Shaping a nanobody against an Abi family protein

The starting design is a nanobody that sits against a largely helical, lysine-rich surface of an Abi family protein from Pasteurella multocida.

Target: MKQLSNLEQFISKDRASTFLKFSKGCDIKALNLYFWNVEISCELLKVISGFEVYIRNAILNGIDNSLQDGLFNITFLGALKKKHLSSIFKKVKEIDKNIKFNPKNNIDKSNPIPNLNLAYKSKVVADMKFSFWEDVLNNKVLQSSLNLRIAFPHIPQGKTTSDIQKCIKKIRMIRNRICHNEHLLKKDIMGTLEEIFEVIGYISPDLVEFERNKEQVTNLLRLKPI

Starting nanobody: QVQLQESGGGLVQAGGSLRLSCAASGSIGVFKDMDWDRQAPGKQRELVATIDSEGITYYADSVKGRFTISRDNAKNTVYLQMNSLKPEDTAVYYCNAEQKTSRGDLRLYWGQGTQVTVSS

Predicted complex (target, then binder):
């Protein structure tokens, strides 16, 4: 019983303060709420992890059908933010030591983007941060060429790449909050989950059914200890 | 150090409106979440509305459609526009805010509260 009164000692006073706020100062309820927040964060992260994979693969399918050489299309690479171009070539140079292109320098005849071996694509894709997939939907080369119905076969009339990007950004922010051990007590967790399922549904209704049948976020929301 | 000061409370007739403000002083950084809570006489404190640093909002069901939370990050100020006020909205309204510490924790700061009284 005295172990519960020491919550602040083990997780700091600052971290405990919000859980005590929502628990009306009750140490036992604050402890239960703290561990409930850990549990629901883990379950939501599992759903977000699936979402990230499905979105990445959907966008890649769109790119591969819209651009010669897909992700390695030279015009597309030249239109990327330097941080993304640098990330790609950091990984490419780990694979192929002969690549001389410097993504930090101006792209010109003395520093041209090389033709890349397509065999490198899977390792490069696996290394890209989620923010790349968010930013790529605004890439002008891709926007002019993307067959949106290949990437998102079930996208409703009136929805755009901007709507998808806004969802991706919201999900990335929740993911970052979880990864930084920040609580979700003030977040619309059910609304976030339904937005995830809506966008997954643009890819495949079968994926939504699969994710709904296995996710535990909804159950944990009903079991919130306050 | 960090201090939160509410203003804008007062007496108003049912159906009326008030705008609460809460200004933070003594802080250099931008706050993560900024909230309005309320406590009616004899009741426990409850969350009314919250807004994060990106402007995403969440409202208690009892105030949805009537109250609007907003913030000005440059001024470290949060606002609560309260419309269509009802006698059951009578409470002390507290501003609170979370700021990330150098250790990565979210530290919670509280204001002193401002009285809102809605007469029938």
């Amino acid at each position: 019983m005295k172990q519960l009164s020491n919550l602040e000692q083990f997780i700091s006073k600052d971290r405990a303060s919000t859980f005590l706020k929502f628990s009306k100062g009750c140490d036992i309820k604050a402890l239960n709420l703290y561990f409930w927040n850990v549990e629901i964060s883990c379950e939501l992260l599992k759903v977000i992890s699936g979402f990230e994979v499905y979105i990445r693969n959907a966008i890649l399918n769109g790119i591969d059908n819209s651009l010669q050489d897909g992700l390695f299309n030279i015009t597309f690479l030249g239109a990327l933010k330097k941080k993304h171009l640098s990330s790609i070539f950091k990984k490419v140079k780990e694979i192929d030591k002969n690549i001389k292109f410097n993504p930090k320098n101006n792209i010109d005849k003395s520093n041209p983007i090389p033709n890349l071996n397509l065999a490198y694509k899977s390792k490069v894709v696996a290394d890209m941060k989620f923010s790349f997939w968010e930013d790529v939907l605004n890439n002008k080369v891709l926007q002019s060429s993307l067959n949106l119905r290949i990437a998102f076969p079930h996208i409703p009339q009136g929805k755009t790449t901007s709507d998808i990007q806004k969802c991706i950004k919201k999900i990335r922010m929740i993911r970052n909050r979880i990864c930084h051990n920040e609580h979700l007590l003030k977040k619309d967790i059910m609304g976030t989950l339904e937005e995830i399922f809506e966008v997954i549904g643009y890819i495949s209704p079968d994926l939504v059914e699969f994710e709904r049948n296995k996710e535990q976020v909804t159950n944990l929301l009903r079991l919130k200890p306050i | 150090q960090v201090q939160l000061q509410e203003s804008g409370g007062g007496l108003v007739q049912a159906g009326g409106s008030l705008r609460l403000s809460c200004a933070a002083s003594g802080s250099i950084g931008v706050f993560k979440d900024m909230d309005w809570d309320r406590q009616a006489p004899g009741k426990q404190r409850e969350l009314v509305a919250t807004i994060d640093s990106e402007g995403i909002t969440y409202y208690a069901d009892s105030v949805k459609g009537r109250f609007t939370i907003s913030r000005d990050n440059a001024k470290n100020t949060v606002y609560l526009q309260m419309n269509s006020l009802k006698p059951e909205d009578t409470a002390v309204y507290y501003c609170n805010a979370e700021q990330k510490t150098s250790r990565g924790d979210l530290r919670l700061y509280w204001g002193q509260g401002t009285q809102v009284t809605v007469s029938s």

Residues are numbered sequentially along each chain, not by an antibody scheme. All structures and binding changes here are computed predictions, not measurements.

The binder's D33 and D35 in CDR1, D37 in the framework, D52 in CDR2 and E98 in CDR3 form salt bridges with a basic patch made of the target's K21, R177, K186 and K187. CDR3 also reaches target D14, R15 and E182. Each trial edits the reference, meaning the best design so far, and is compared with it.

Q: What do E98D and T101I do to the starting design?

A: The variant ranks far lower, and no reliable pose emerges. Binder E98 hydrogen-bonds to target T18 and H183 and forms a salt bridge with K186, while binder T101 only grazes target D14. Aspartate keeps the charge but is a carbon shorter, so it may not reach those partners, though either edit could be responsible.

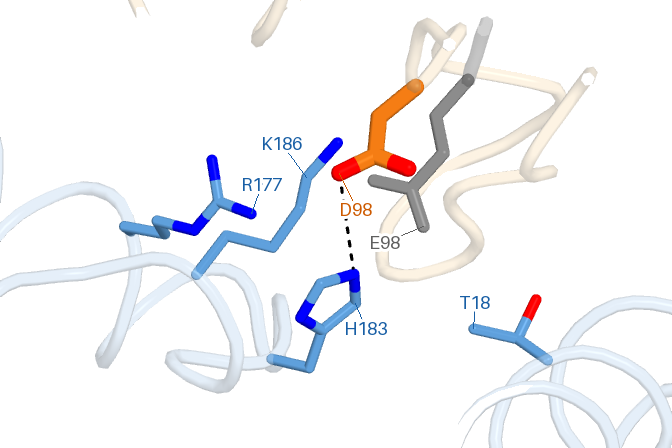
E98D near target T18, R177, H183 and K186, with the old side chain gray, the new one orange and target residues blue. Throughout, dashed lines are the polar contacts of just the one model drawn; the text follows the consensus of the predictions, so the two can differ.

Q: How do D35S, E54F and T101I fare together?

A: They score far below the reference, with no trustworthy placement. Binder D35 bridges target K21 and K186, and neutral serine cannot supply that charge pairing. E54F also puts a bulky ring where CDR2 rests against target M173, and the effects cannot be separated.

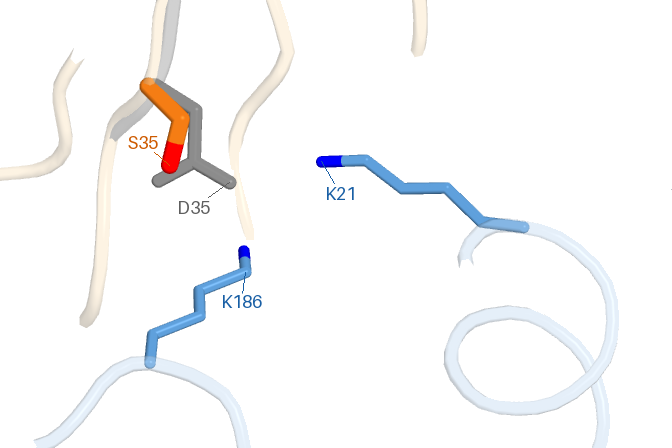
D35S laid onto the earlier design's pose, with target K21 and K186.

Q: What if E98D is paired with G104N?

A: This is predicted to impair binding severely, and the pose is uncertain. Binder G104 only brushes target R15, but replacing glycine may restrict how CDR3 bends. The shortened acid, shared with the first trial, remains a suspect.

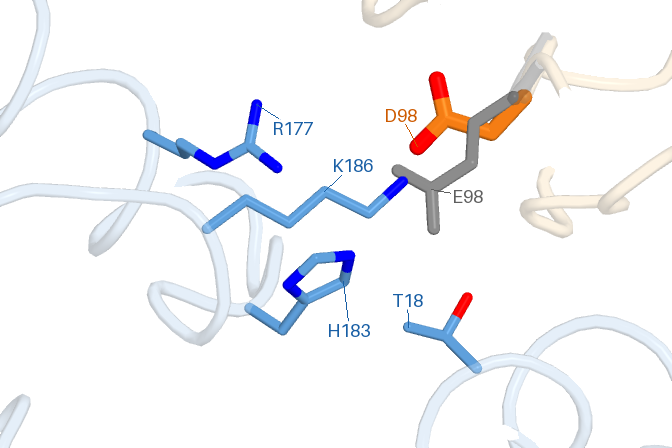
E98D overlaid on the earlier pose, beside target T18, R177, H183 and K186.

Q: What comes of T50L, N96D and D105S?

A: The design ranks about level, so the reference stays. Binder L50 lies against target K186 as threonine does. D96 turns a hydrogen bond to target K21 into salt bridges with K21 and K186. Binder D37 also gains a bridge to that K186, while E98 loses its links to target H183 and K186.

Binder S105 still touches target R15 but gives up the salt bridge to it and the hydrogen bond to S12, while removing a like charge beside D14. Gains and losses may cancel.

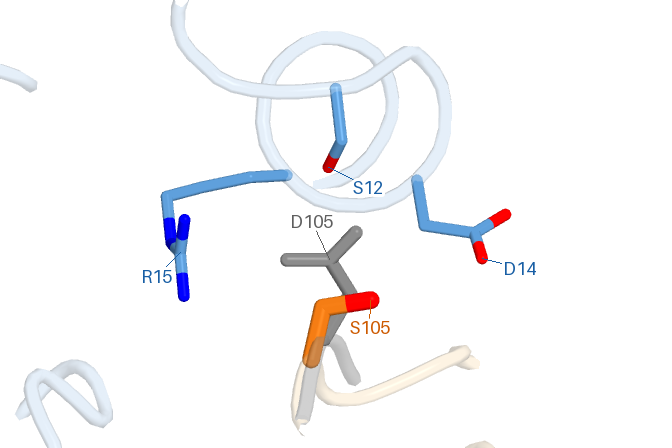
D105S with target S12, D14 and R15.

Q: How does the design respond to D52Y and D105W?

A: It ranks much lower and cannot be placed with confidence. Binder D52 pairs with target K187, and binder D105 with target R15. Large aromatics remove both charges and may crowd these polar sites. Since serine is tolerated at 105 in the previous combination, lost charge there is unlikely to be the whole explanation.

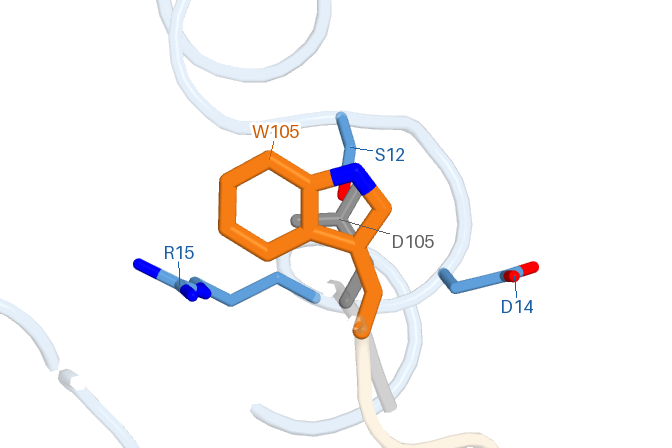
D105W beside target S12, D14 and R15.

Q: What about E98S with L108V?

A: The pair is expected to hurt binding badly, and the pose is unresolved. Serine has neither the reach nor the charge that binder E98 offers target K186. Binder L108 nestles against target S17 and K21, where the shorter valine may leave a gap.

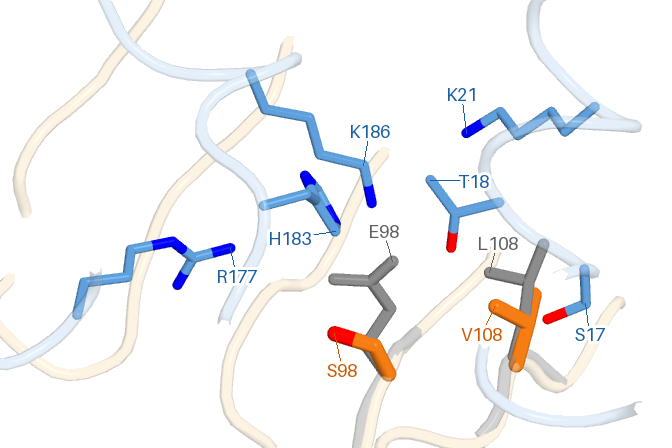
L108V and E98S on the earlier pose, with target residues including S17, T18, K21 and K186.

Q: And E98D with L108Y?

A: This variant scores far below the reference, without a dependable pose. Tyrosine may be too large for leucine's place against target S17 and K21. However, every variant carrying E98D has fallen sharply, so this says little about tyrosine itself.

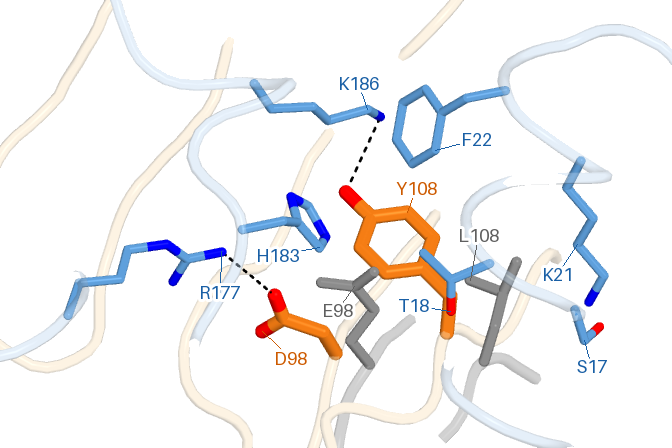
L108Y and E98D among target residues including S17, K21, F22 and K186.

Q: What happens with S53D, Q99L and T101N?

A: The design ranks higher and becomes the reference, carrying all three edits forward. In CDR3, the amide of N101 hydrogen-bonds to target D14, which threonine hardly reaches. Elsewhere, binder D33 gains a salt bridge to target K186, and the backbone of binder L108 hydrogen-bonds to target S17. D53 and L99 make no lasting target contact, but could contribute by shaping their loops.

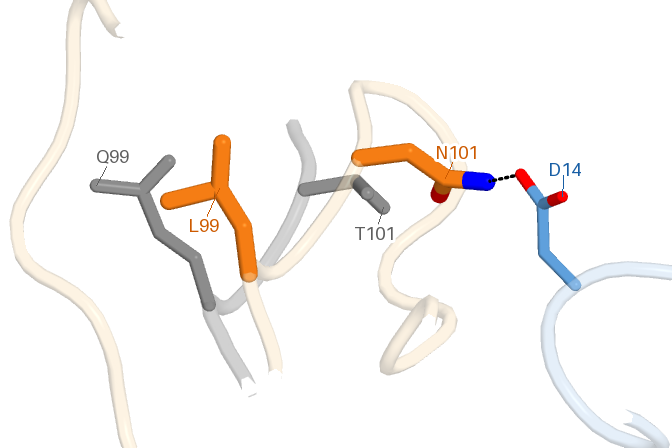
T101N and Q99L, shown with target D14.

Q: What is the effect of D35M, D105Q and L106E?

A: Predicted binding is greatly impaired, and no pose is convincing. The first two edits remove acids that pair with target K21, K186 and R15. The third puts a negative charge where binder L106 leans on target E182, which plausibly adds repulsion.

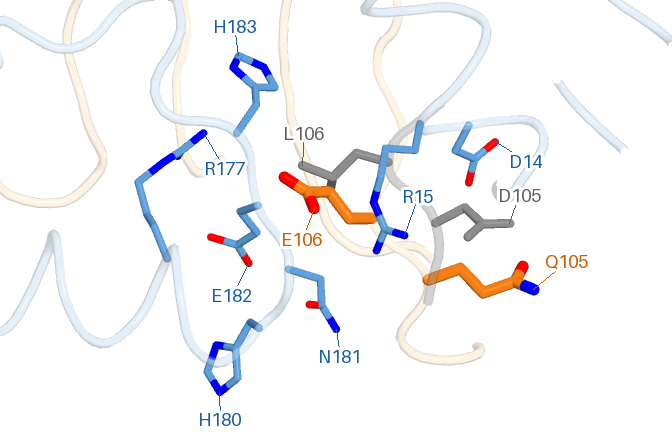
L106E and D105Q with target residues including D14, R15 and E182.

Q: Where do D33Q, D105E and L106H leave the design?

A: It ranks far below the reference, with its placement in doubt. Glutamine cannot keep binder D33's salt bridges to target R177 and K186. E105 lengthens an acid already close to target D14, and H106 puts a polar ring in leucine's place against target E182. Any of these could matter.

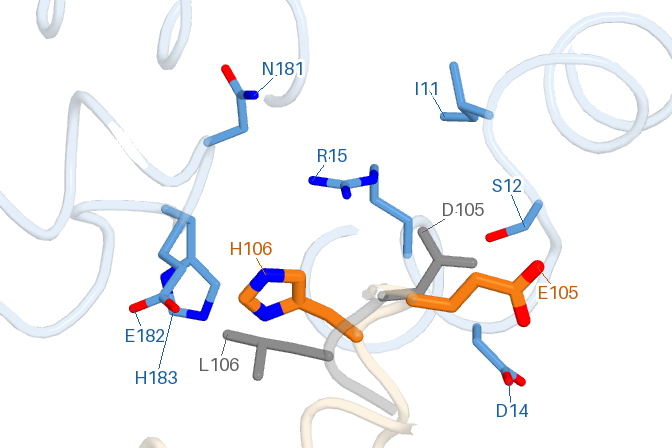
L106H and D105E on the earlier pose, near target S12, D14, R15 and E182.

Q: How do Y58D and K100H compare with the reference?

A: They score above it, and both are kept. In CDR3, H100 exchanges lysine's salt bridge with target E182 for a hydrogen bond and close packing, which may suit this spot better than a flexible charged chain. In CDR2, Y58 only skims target K186, and D58 has no steady contact, though its charge may complement the basic surface. Binder Q44 also gains a hydrogen bond to target K24.

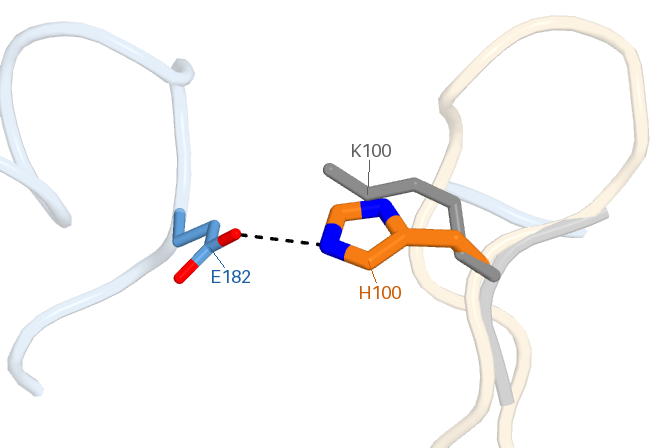
K100H next to target E182.

Q: What follows from I28S and E54T?

A: They are predicted to improve binding, and both join the reference. Position 28 in CDR1 has no stable target contact before or after. Binder T54 rests on target M173 as glutamate does, and a small uncharged side chain may suit that nonpolar neighbour better. Binder D105 also picks up packing against target D14, but the contacts do not clearly explain the gain.

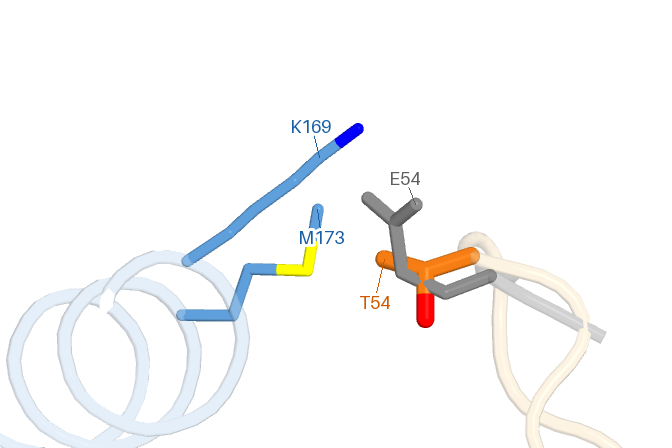
E54T with target K169 and M173.

Q: What do R107Y and L108H do in CDR3?

A: They are expected to hurt binding greatly, leaving no credible pose. Tyrosine cannot reproduce binder R107's salt bridge with target D14. Histidine is flatter and more polar than leucine, and may fit poorly against target S17 and K21.

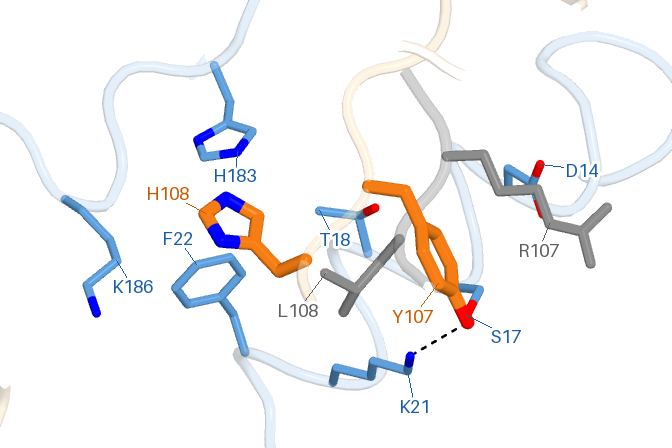
L108H and R107Y with target residues including D14, S17 and K21.

Q: How does D33E fare alongside N101R?

A: The variant ranks far lower, and the binder shifts. E33 keeps the bridge to target R177 but trades K186 for K187, while binder R101 forms a salt bridge with target D14. Binder D37 and D58 gain bridges to target K186 and K170 respectively, yet binder D35 and D37 both lose target K21. New salt bridges apparently do not make up for disturbing the original arrangement.

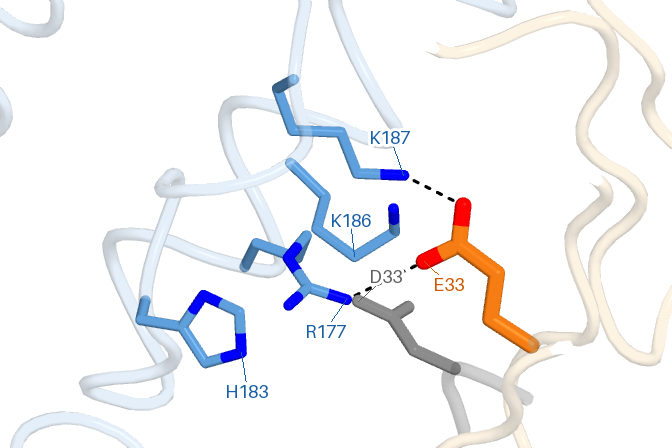
D33E beside target R177, H183, K186 and K187.

Q: What is the result of N96G and R103F?

A: The design scores far below the reference. Glycine removes binder N96's hydrogen bond to target K21, while position 103 has no persistent target contact in either form. Binder D35 also loses its bridge to that lysine, and CDR3 loses some packing against target D14 and S17, although binder I56 gains contact with target M173. A polar side chain at 96 may help organize the site around target K21, but R103F could share the blame.

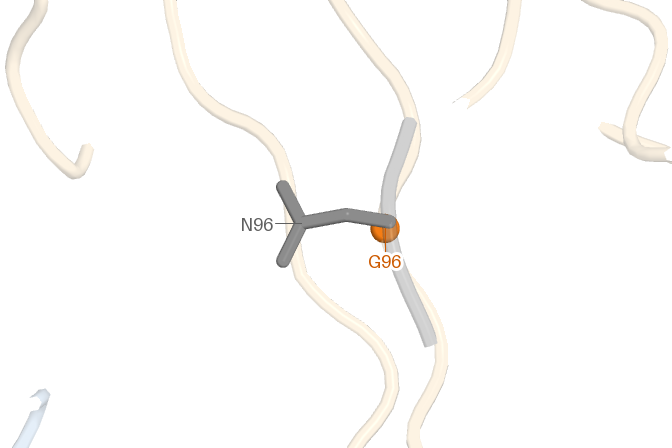
N96G, with the old binder laid onto the new pose and no target residue close enough to draw.

Q: What if D35S, T50H and G104H are combined?

A: They are predicted to impair binding heavily, and the pose is unreliable. Serine again removes the acid between target K21 and K186, and histidine at binder 50 may crowd the latter. Binder G104 now hydrogen-bonds through its backbone to target R15, a geometry that a side chain might disturb.

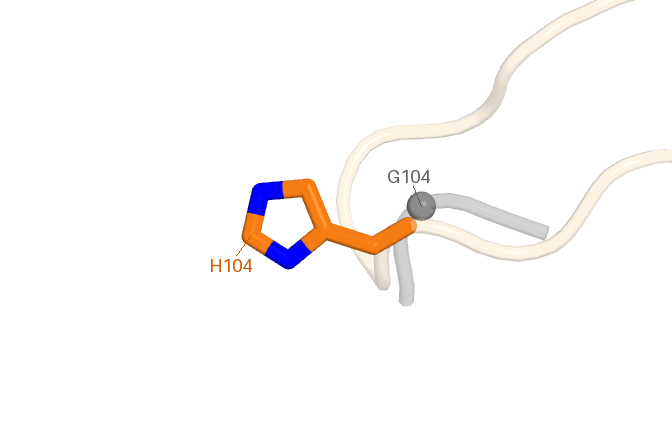
G104H laid onto the earlier pose, with no target residue near enough to draw.

Q: How do T50H, N101P and L108Q turn out?

A: They rank much lower, with no well-defined placement. Proline lacks the amide that binder N101 offers target D14, and it constrains the backbone. Q108 makes the contact with target S17 and K21 more polar, and H50 may again crowd target K186. No single cause is isolated.

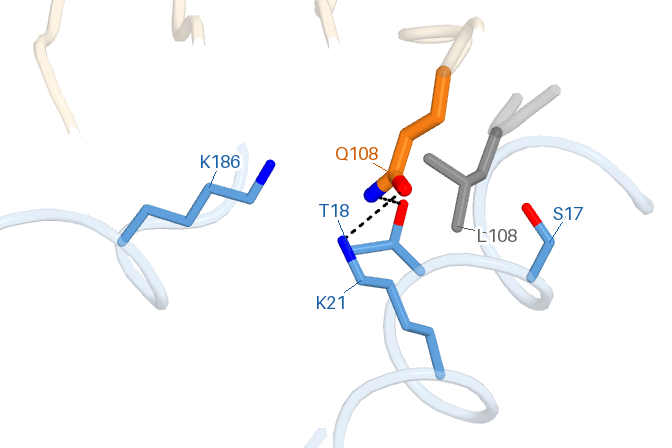
L108Q with target S17, T18, K21 and K186.

The best design overall carries I28S, S53D, E54T, Y58D, Q99L, K100H and T101N. It ranks far higher than the start, and its predicted interface is moderately confident.

Final nanobody: QVQLQESGGGLVQAGGSLRLSCAASGSSGVFKDMDWDRQAPGKQRELVATIDDTGITDYADSVKGRFTISRDNAKNTVYLQMNSLKPEDTAVYYCNAELHNSRGDLRLYWGQGTQVTVSS

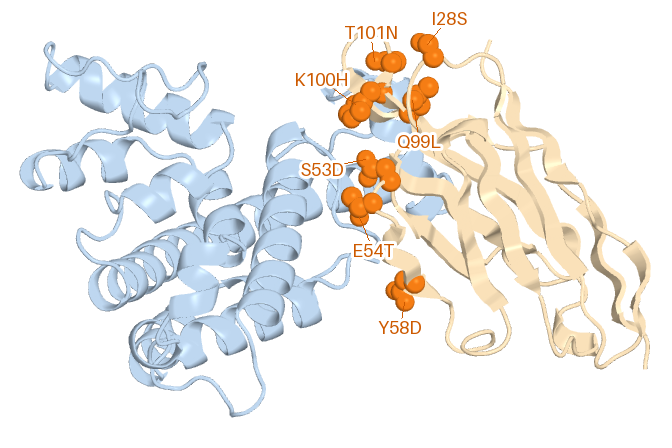
The final complex, with the target pale blue, the binder pale orange and side chains that differ from the start as orange spheres.

Against this target, the predictions favor keeping the binder's acids D33, D35, D37, D52 and E98 facing target K21, R177, K186 and K187, supported by a polar side chain at binder 96. Length seems to matter as well as charge. In CDR3 they favor histidine at 100 and leucine at 106 against target E182, asparagine at 101 and arginine at 107 against target D14, glycine at 104 near target R15, and leucine at 108 against target S17 and K21. A small polar residue suits binder 105, and threonine at 54 sits well against target M173.

The predictions disfavor combinations that neutralize or resize the central acids, replace those leucines, strip the side chain from binder 96, or put rings at 50, 52, 104 or 105. Because every edit comes with others, these preferences are inferences. The designs that rank higher all leave the acidic core intact and adjust the residues around it.